The target is the bacterial small ribosomal subunit protein bS20: MVPNTQVNKSAEKRVRQDRRKREQNRLVRGYIRDMMRQARSTEDEQSAKEAIPHAYSILDKAAKKGLIPKKTCARYKARIALRANRLKVAE

The starting antibody Fv, numbered sequentially along each chain: VH: EVQLVESGGGLVQPGGSLRLSCAASGFTFDDYNMHWVRQAPGKGLEWLGEIRPSDGYTDYADSVKGRFTISADTSKNTAYLQMNSLRAEDTAVYYCARFYHYDGSSYLDYWGQGTLVTVSS VL: DIQMTQSPSSLSASVGDRVTITCRASQDAFPFLAWYQQKPGKAPKLLIYSFAFRQSGVPSRFSGSGSGTDFTLTISSLQPEDFATYYCQQRYDLPATFGQGTKVEIK

This is the structural model for those sequences.
Amino acid sequence: MVPNTQVNKSAEKRVRQDRRKREQNRLVRGYIRDMMRQARSTEDEQSAKEAIPHAYSILDKAAKKGLIPKKTCARYKARIALRANRLKVAE
Amino acid sequence: EVQLVESGGGLVQPGGSLRLSCAASGFTFDDYNMHWVRQAPGKGLEWLGEIRPSDGYTDYADSVKGRFTISADTSKNTAYLQMNSLRAEDTAVYYCARFYHYDGSSYLDYWGQGTLVTVSS
Amino acid sequence: DIQMTQSPSSLSASVGDRVTITCRASQDAFPFLAWYQQKPGKAPKLLIYSFAFRQSGVPSRFSGSGSGTDFTLTISSLQPEDFATYYCQQRYDLPATFGQGTKVEIK
């Protein structure tokens, strides 16, 4: 019934910071989904090769933060490399 | 057709209050966060805050925190910006914009036309 | 908070010129950077999201690039309709902050 306003100021800041972290993590996960979608649909070998360093960097950062499992990170990297290989062979 | 229509702008005295509305149509309102951005005459864009109507999440820029409140009425597909303790430096065009919160690659992809707020003695 | 510094603040260019605008973030913001175009009396329009992806309907002469703290918007061949003010916005950390803008004027 009685509000605990003094304690709530510190708790309120922590809740706000936690919400902002959750929103940031959602952005990272969404970017990974878009990046993987683009990688699967790429039809140009050179574009696929040029995307690998950026894609690996993002995937590694996400795995380090615990946003995706390490096994998922490895699987996604393999998919990107495999797609680039398929485009090279088709040439 | 996506539409965002701001309204409620006008002339107000320093220390006064004003409530802006952002009426949305042409999309599923609950799938988006609604953002408020202002632009003082001849100046750049300043992000003010946002609301996710689906769960009531809000966040504010430090410059307006404590004076401005963002709310939404999902039954009317409308977001609101309640502005209190207005100052001359709050004079600006106020825009609302949408952000698709289920896709992390989404950004402010549609903006309303803006509504002018003038704070003057 | 992450501050965004655009450069230059303004530039003059002719139709057909290659135009480059940069944003520098005070902290690593890659890849969550957007570019907006605003014409006088109009609302901003999203051009580029996630540092390099063009929004639907945006001409291919617009491209984005960047890494870490440094981001670039390039217009490969400036057209009459491209004279406007351009803003970057980071979404890496909240609050999502804008750069101060770059005005592109006719020479």
């Amino acid at each position: 019934m009685v509000p605990n306003t003094q304690v709530n100021k510190s708790a309120e800041k922590r809740v706000r910071q936690d919400r902002r972290k959750r929103e940031q993590n959602r952005l990272v996960r969404g970017y990974i989904r878009d990046m993987m979608r683009q990688a699967r649909s790429t039809e140009d070998e050179q574009s696929a090769k040029e995307a690998i360093p950026h894609a690996y960097s993002i995937l590694d950062k996400a795995a380090k933060k615990g946003l995706i499992p390490k096994k998922t990170c490895a699987r996604y990297k393999a998919r990107i490399a495999l797609r680039a290989n398929r485009l090279k062979v088709a040439e | 057709e996506v539409q965002l229509v701001e309204s409620g702008g006008g002339l107000v005295q320093p220390g006064g209050s004003l409530r802006l509305s952002c009426a949305a149509s042409g999309f599923t309102f609950d799938d988006y966060n609604m953002h408020w951005v202002r632009q003082a005459p001849g100046k750049g864009l300043e992000w003010l805050g946002e609301i996710r109507p689906s769960d009531g999440y809000t966040d504010y820029a430090d410059s307006v925190k404590g004076r401005f409140t963002i709310s939404a009425d999902t039954s009317k597909n409308t977001a609101y910006l309640q502005m209190n303790s207005l100052r001359a430096e709050d004079t600006a065009v106020y825009y609302c914009a949408r952000f698709y919160h289920y896709d992390g690659s989404s950004y402010l992809d549609y903006w309303g036309q803006g509504t002018l707020v003038t704070v003057s003695s | 908070d992450i501050q965004m510094t655009q450069s230059p603040s303004s530039l003059s260019a002719s139709v057909g010129d290659r135009v480059t605008i940069t944003c520098r973030a005070s902290q690593d913001a890659f890849p969550f950077l957007a570019w907006y175009q605003q014409k006088p009396g109009k609302a901003p329009k999203l051009l580029i999201y996630s540092f390099a992806f063009r929004q639907s309907g945006v001409p291919s002469r617009f491209s984005g690039s960047g890494s870490g703290t440094d981001f670039t918007l390039t217009i490969s061949s400036l057209q009459p309709e491209d004279f406007a003010t351009y803003y970057c916005q980071q979404r890496y950390d909240l609050p999502a902050t804008f750069g101060q803008g770059t005005k592109v004027e006719i020479k």

Every structure and effect here is a computed prediction, unconfirmed by experiment.

## Variant 1

We begin with heavy-chain H101R and light-chain D28S + P31M. His101 makes a backbone hydrogen bond with target Arg26, Asp28 pairs with target Lys61, and Pro31 rests on target Tyr31 and Ile58. These edits are expected to leave the complex about as stable, so the starting design remains the incumbent.

Arg101 and Ser28 find no steady partners, while Met31 meets target Tyr31 and His54. A new backbone hydrogen bond from heavy-chain Gly104 to target Asp34 may offset the losses.

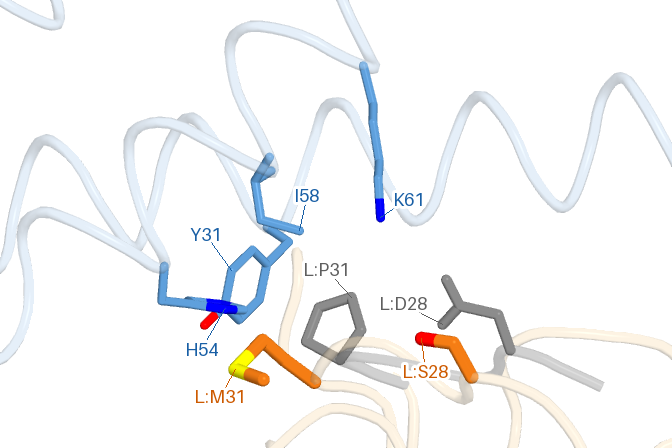
Light-chain P31M + D28S near target Tyr31, His54, Ile58 and Lys61, with old side chains gray, new ones orange and target residues blue. Only one of the repeated predictions is pictured each time, with dashes for its possible hydrogen bonds; the description keeps to bonds found in a majority of the models.

## Variant 2

Heavy-chain Y57F removes the hydroxyl from a ring lying against target Arg19 and Glu23. Predicted binding stays level. Phenylalanine keeps both contacts, so the hydroxyl seems dispensable.

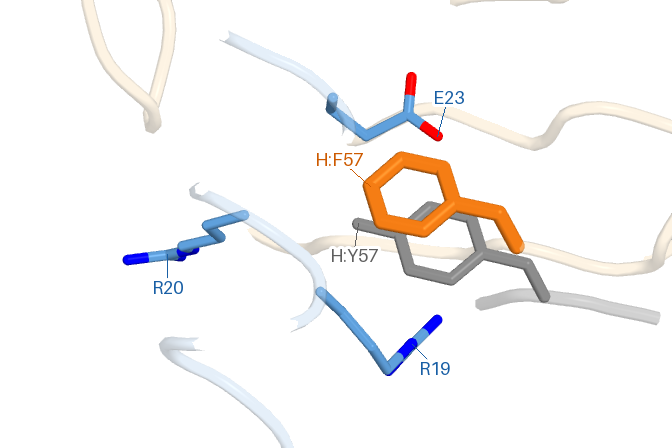
Heavy-chain Y57F beside target Arg19, Arg20 and Glu23.

## Variant 3

Light-chain R91G strips away a CDR-L3 side chain that leans on target Leu27. This variant is predicted to bind less avidly than the incumbent. It cannot be placed confidently on the target, so we can only infer a cause: glycine may both remove packing and loosen the loop.

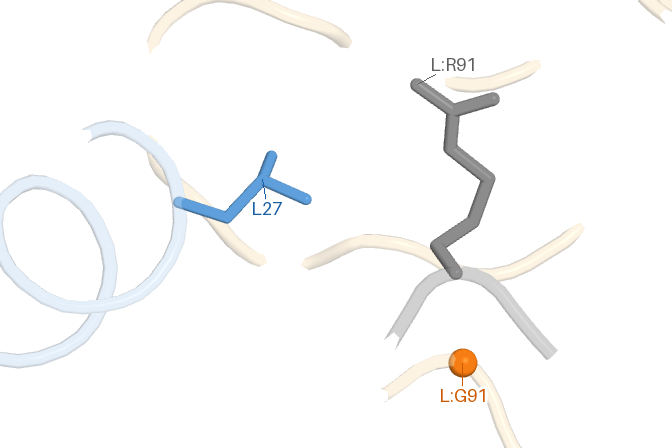
Light-chain R91G beside target Leu27.

## Variant 4

Light-chain L94A shortens a residue touching target Arg20. The variant is predicted to perform on par with the incumbent. Alanine still reaches Arg20, suggesting that leucine's bulk is unnecessary.

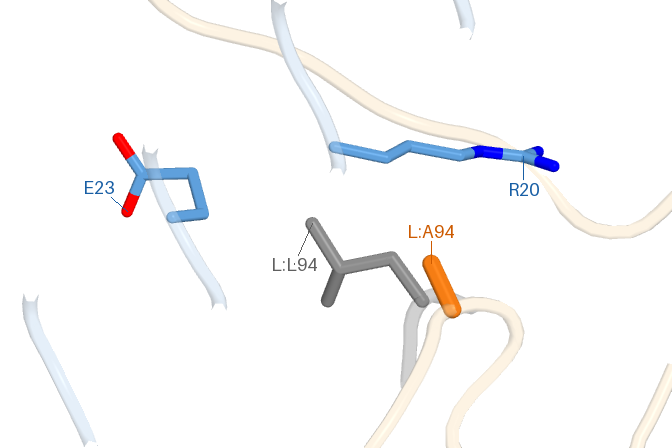
Light-chain L94A near target Arg20 and Glu23.

## Variant 5

Now we remove three rings with heavy-chain Y57A + F99L and light-chain F32L. On the target, Tyr57 touches Arg19 and Glu23, Phe99 touches Leu27, and Phe32 covers Leu27, Val28 and Tyr31. The predicted consequence is preserved binding.

Of these contacts, only Leu32 against target Leu27 survives. The binder shifts and light-chain Tyr92 settles against target Gln24, but that hardly explains the tolerance.

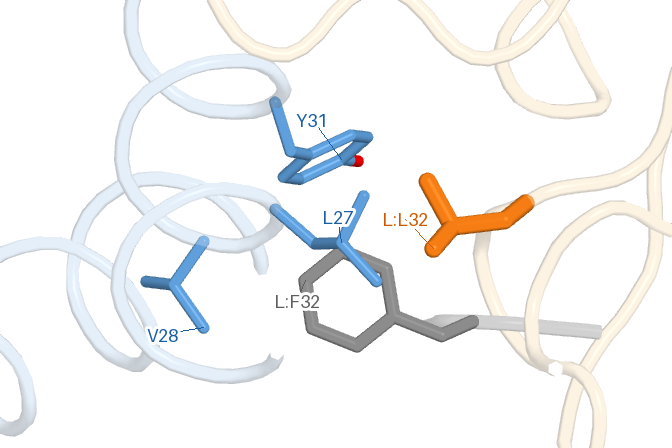
Light-chain F32L near target Leu27, Val28 and Tyr31.

## Variant 6

Next come heavy-chain R52G and light-chain Y92D. Arg52 forms a salt bridge with target Glu23 but sits near the like charge of target Arg26. Tyr92 hydrogen-bonds to target Lys65 and, through backbone, to target Gln24. The edits are expected to leave the complex about as stable.

Gly52 only grazes target Arg19, while Asp92 keeps the backbone bond and forms a salt bridge with Lys65. Heavy-chain Asn33 picks up target Glu23, and heavy-chain Asp103 pairs with target Arg33. Gains and losses plausibly cancel.

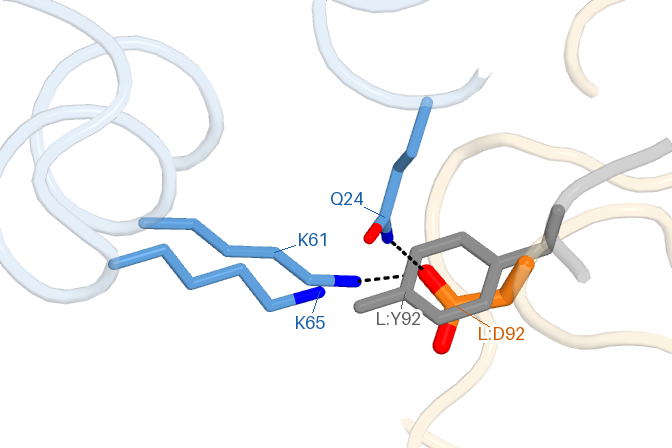
Light-chain Y92D near target Gln24, Lys61 and Lys65.

## Variant 7

Consider heavy-chain D59Q + G104D with light-chain F53Q. Asp59 pairs with target Arg20, Gly104 skims target Arg26, Leu27, Gly30 and Tyr31, and Phe53 lies against target Tyr31 and Gln38. Predicted binding drops.

No reliable arrangement emerges. A lost salt bridge, a lost ring or a carboxylate crowded against the helix could each be responsible.

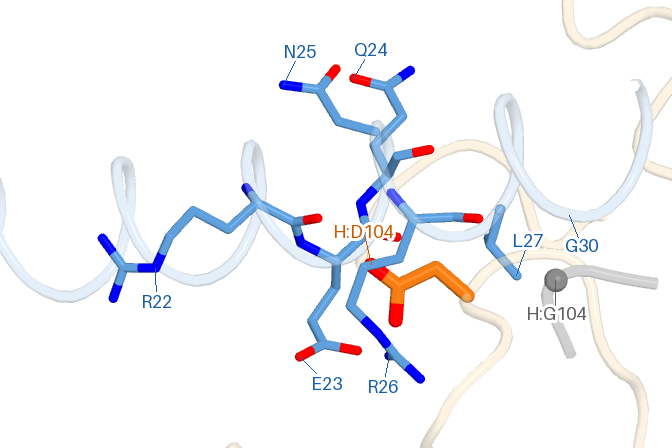
Heavy-chain G104D, overlaid on the earlier pose, near target Arg26, Leu27 and Gly30.

## Variant 8

Light-chain P31K + Y92V replaces the proline on target Tyr31 and Ile58 and the tyrosine bonded to target Gln24 and Lys65. This variant is expected to bind less avidly than the incumbent.

Its placement is uncertain. Lysine may suit that hydrophobic patch poorly, and valine's side chain cannot hydrogen-bond, but we cannot separate the two.

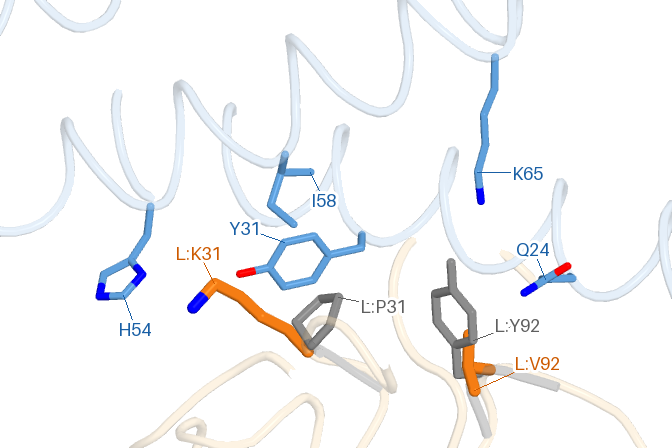
Light-chain P31K + Y92V, overlaid on the earlier pose, near target Gln24, Tyr31, Ile58 and Lys65.

## Variant 9

Here we have heavy-chain H101D + G104L and light-chain L94S. His101 has its backbone bond with target Arg26, Gly104 skims the helix from there to target Tyr31, and Leu94 touches target Arg20. The variant is predicted to perform worse than the incumbent.

Again the model finds no convincing fit. Leucine may need more room than position 104 offers, though the other edits could contribute.

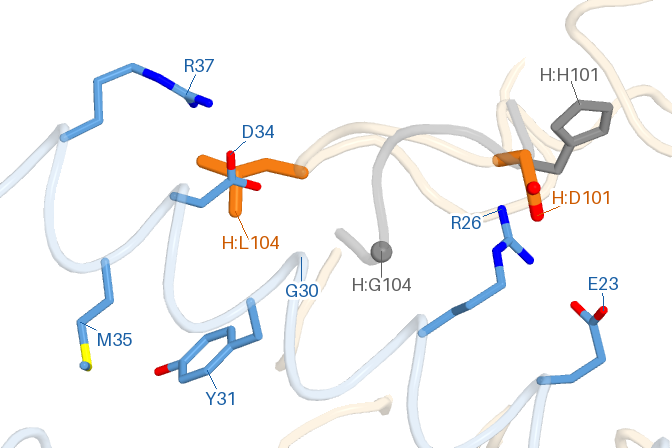
Heavy-chain G104L + H101D, overlaid on the earlier pose, near target Arg26, Gly30, Tyr31 and Asp34.

## Variant 10

Heavy-chain H101Y joins light-chain F53M + L94N. The outgoing residues contact target Arg26, target Tyr31 and Gln38, and target Arg20, respectively. The predicted consequence is strengthened binding, and all three edits enter the new incumbent.

Tyr101 lies against Arg26, Met53 only brushes Gln38, and Asn94 stays on Arg20. An aromatic face is a good partner for arginine, which makes tyrosine a plausible contributor, although no variant isolates it.

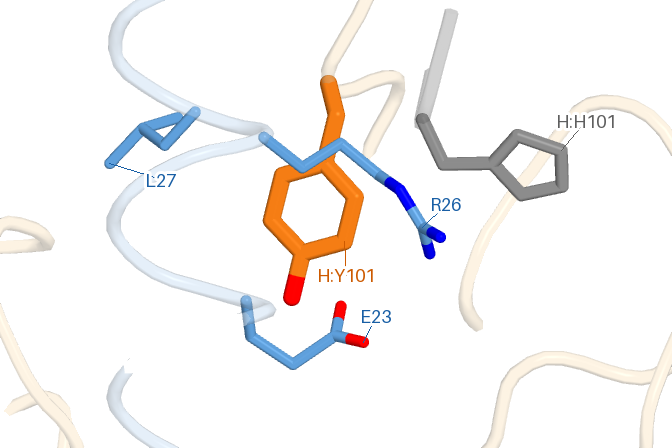
Heavy-chain H101Y near target Glu23, Arg26 and Leu27, with the old binder overlaid on the new pose.

## Variant 11

We turn to heavy-chain G104A and light-chain Y92T + N94S. Gly104 now grazes target Asp34, Tyr92 rests on target Gln24 and hydrogen-bonds to target Lys65, and Asn94 touches target Arg20. These edits are expected to weaken the complex.

Ala104 gains target Leu27 and Tyr31, and Ser94 keeps Arg20, but Thr92 scarcely reaches its partners. Heavy-chain Tyr102 also loses a backbone bond with target Arg33, and light-chain Pro31 leaves target Tyr31. The new packing apparently fails to repay these losses.

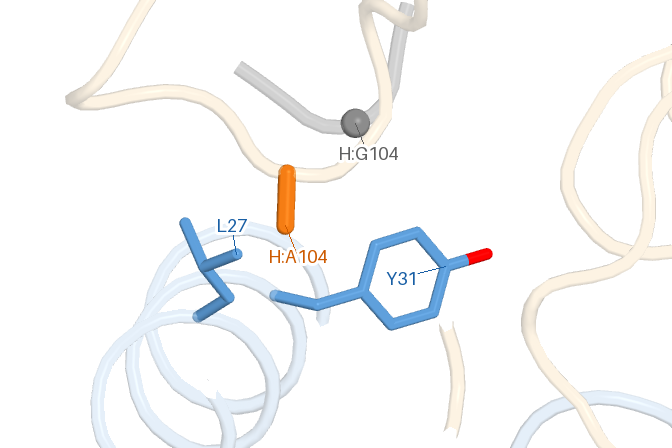
Heavy-chain G104A near target Leu27 and Tyr31, with the old binder overlaid on the new pose.

## Variant 12

Light-chain F30M changes a CDR-L1 ring that sits on target His54 and Ile58. Predicted binding rises sharply, and this becomes the incumbent.

Met30 keeps only His54. Elsewhere on the light chain, however, Met53 reaches target Ser47 and framework Gly66 forms a backbone hydrogen bond with target His54. The slimmer, flexible methionine may let the light chain settle closer, so the benefit would come largely through other residues.

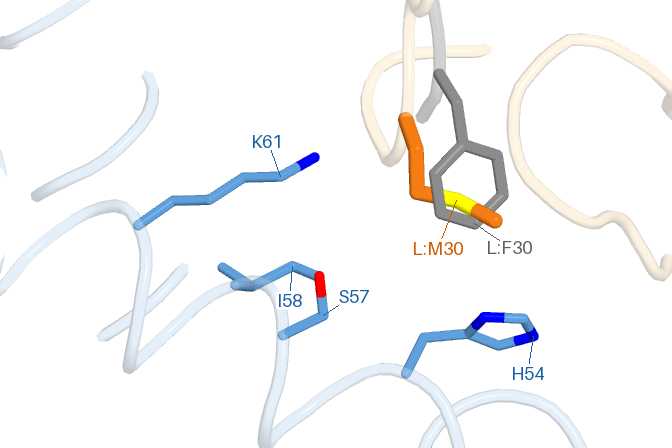
Light-chain F30M near target His54, Ser57, Ile58 and Lys61.

## Variant 13

Heavy-chain R52K comes with light-chain M53F, which restores the original ring. Arg52 pairs with target Glu23 near target Arg26, and Met53 touches target Ser47. This variant is predicted to bind more avidly than the incumbent, and it takes over with both edits.

Phe53 now nestles among target Tyr31, Asp34, Met35, Gln38, Ser47 and Ala51, a much broader site than it first occupied. Lys52 gives up the salt bridge and lies near the like charge of target Arg19, which pairs with heavy-chain Asp55. The ring's packing is an attractive explanation, but the edits are not separated.

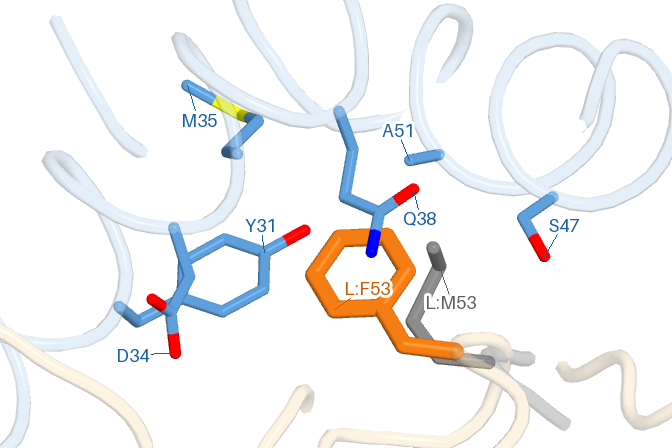
Light-chain M53F among target Tyr31, Asp34, Met35, Gln38, Ser47 and Ala51.

## Variant 14

Take heavy-chain Y57F + G104N with light-chain N94A. Tyr57 touches target Arg19, Gly104 skims target Gly30, Tyr31 and Asp34, and Asn94 now has no steady partner. The variant is predicted to perform worse than the incumbent.

Phe57 keeps Arg19 and Ala94 meets target Arg20. Asn104 only brushes Asp34, and heavy-chain Ser105 loses its backbone bond to that residue. Because Phe57 and Ala94 were each tolerated earlier, suspicion falls on asparagine disturbing CDR-H3.

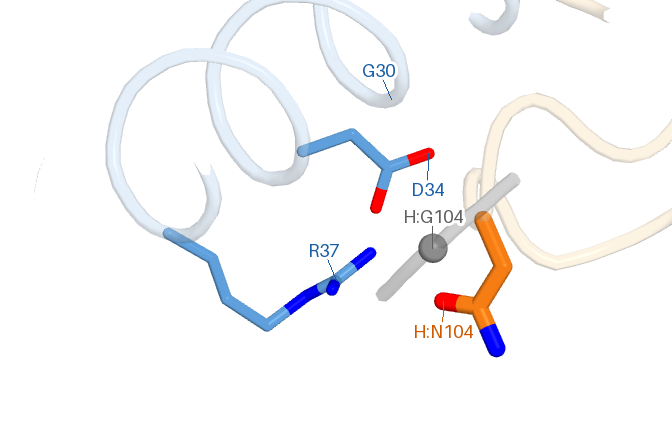
Heavy-chain G104N near target Gly30, Asp34 and Arg37.

## Variant 15

Heavy-chain Y57F + D103E alters the ring on target Arg19 and the aspartate forming a salt bridge with target Arg33. The predicted consequence is preserved binding, and the incumbent stays.

Phe57 holds its contact, while the longer Glu103 only grazes Arg33. That salt bridge therefore seems to contribute little.

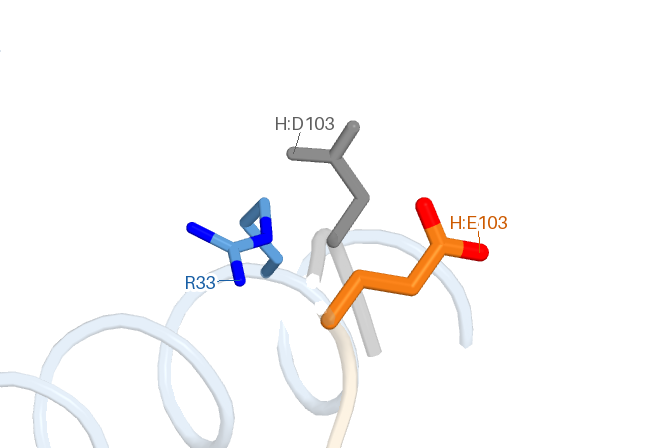
Heavy-chain D103E beside target Arg33.

## Variant 16

Light-chain R91G returns, with Arg91 now only brushing target Leu27. The edit is expected to weaken the complex.

Gly91 brushes Leu27 too, and light-chain Asp28 regains its salt bridge with target Lys61, so contacts do not explain the decline. Arginine may instead support the shape of CDR-L3, which would fit both tests of this edit.

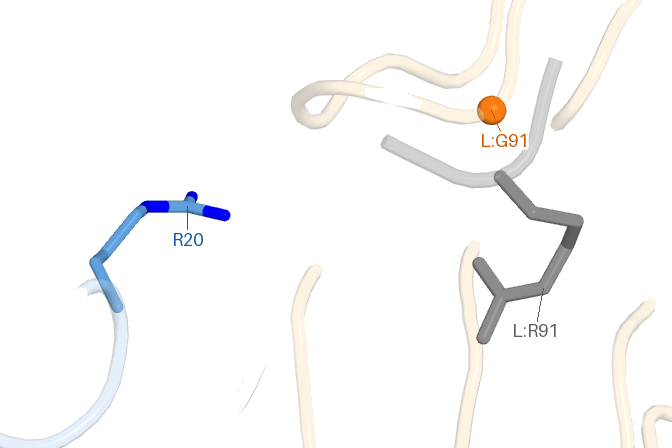
Light-chain R91G, shown with target Arg20.

## What the predictions favor

The best design is variant 13, carrying heavy-chain R52K + H101Y and light-chain F30M + L94N: VH: EVQLVESGGGLVQPGGSLRLSCAASGFTFDDYNMHWVRQAPGKGLEWLGEIKPSDGYTDYADSVKGRFTISADTSKNTAYLQMNSLRAEDTAVYYCARFYYYDGSSYLDYWGQGTLVTVSS VL: DIQMTQSPSSLSASVGDRVTITCRASQDAMPFLAWYQQKPGKAPKLLIYSFAFRQSGVPSRFSGSGSGTDFTLTISSLQPEDFATYYCQQRYDNPATFGQGTKVEIK

It is predicted to bind far better than the start, with moderate confidence in the modelled interface.

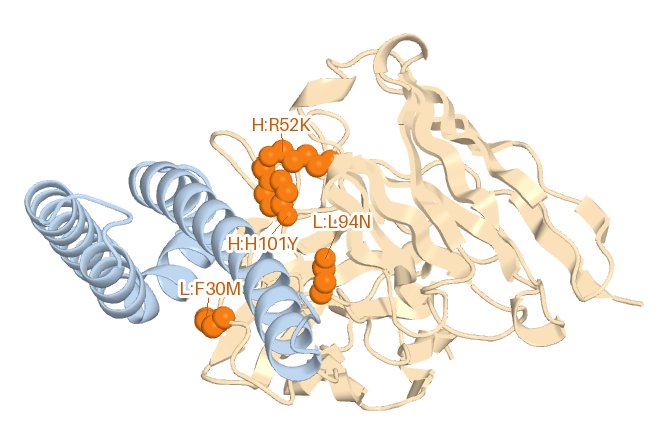
The final complex, with the target pale blue, the binder pale orange and side chains differing from the start as orange spheres.

The predictions favor a light chain seated closely against the target's helices. The clearest preference is flexible methionine over phenylalanine at light-chain 30, beside target His54. In that setting, light-chain Phe53 fills the site around target Tyr31, Met35 and Ala51, while light-chain Pro31 and Phe32 also cover target Tyr31 and light-chain Tyr92 holds target Gln24.

On the heavy chain, the favored design places aromatic Tyr101 on target Arg26, hydrogen-bonding Ser105 on target Asp34, and acidic residues opposite target Arg19 and Arg33. Individual salt bridges often appear expendable, and heavy-chain 57 and light-chain 94 tolerate smaller side chains.

The predictions argue against glycine at light-chain 91. They also discourage any side chain at heavy-chain 104, and valine or threonine at light-chain 92, although those edits only ever appear alongside others.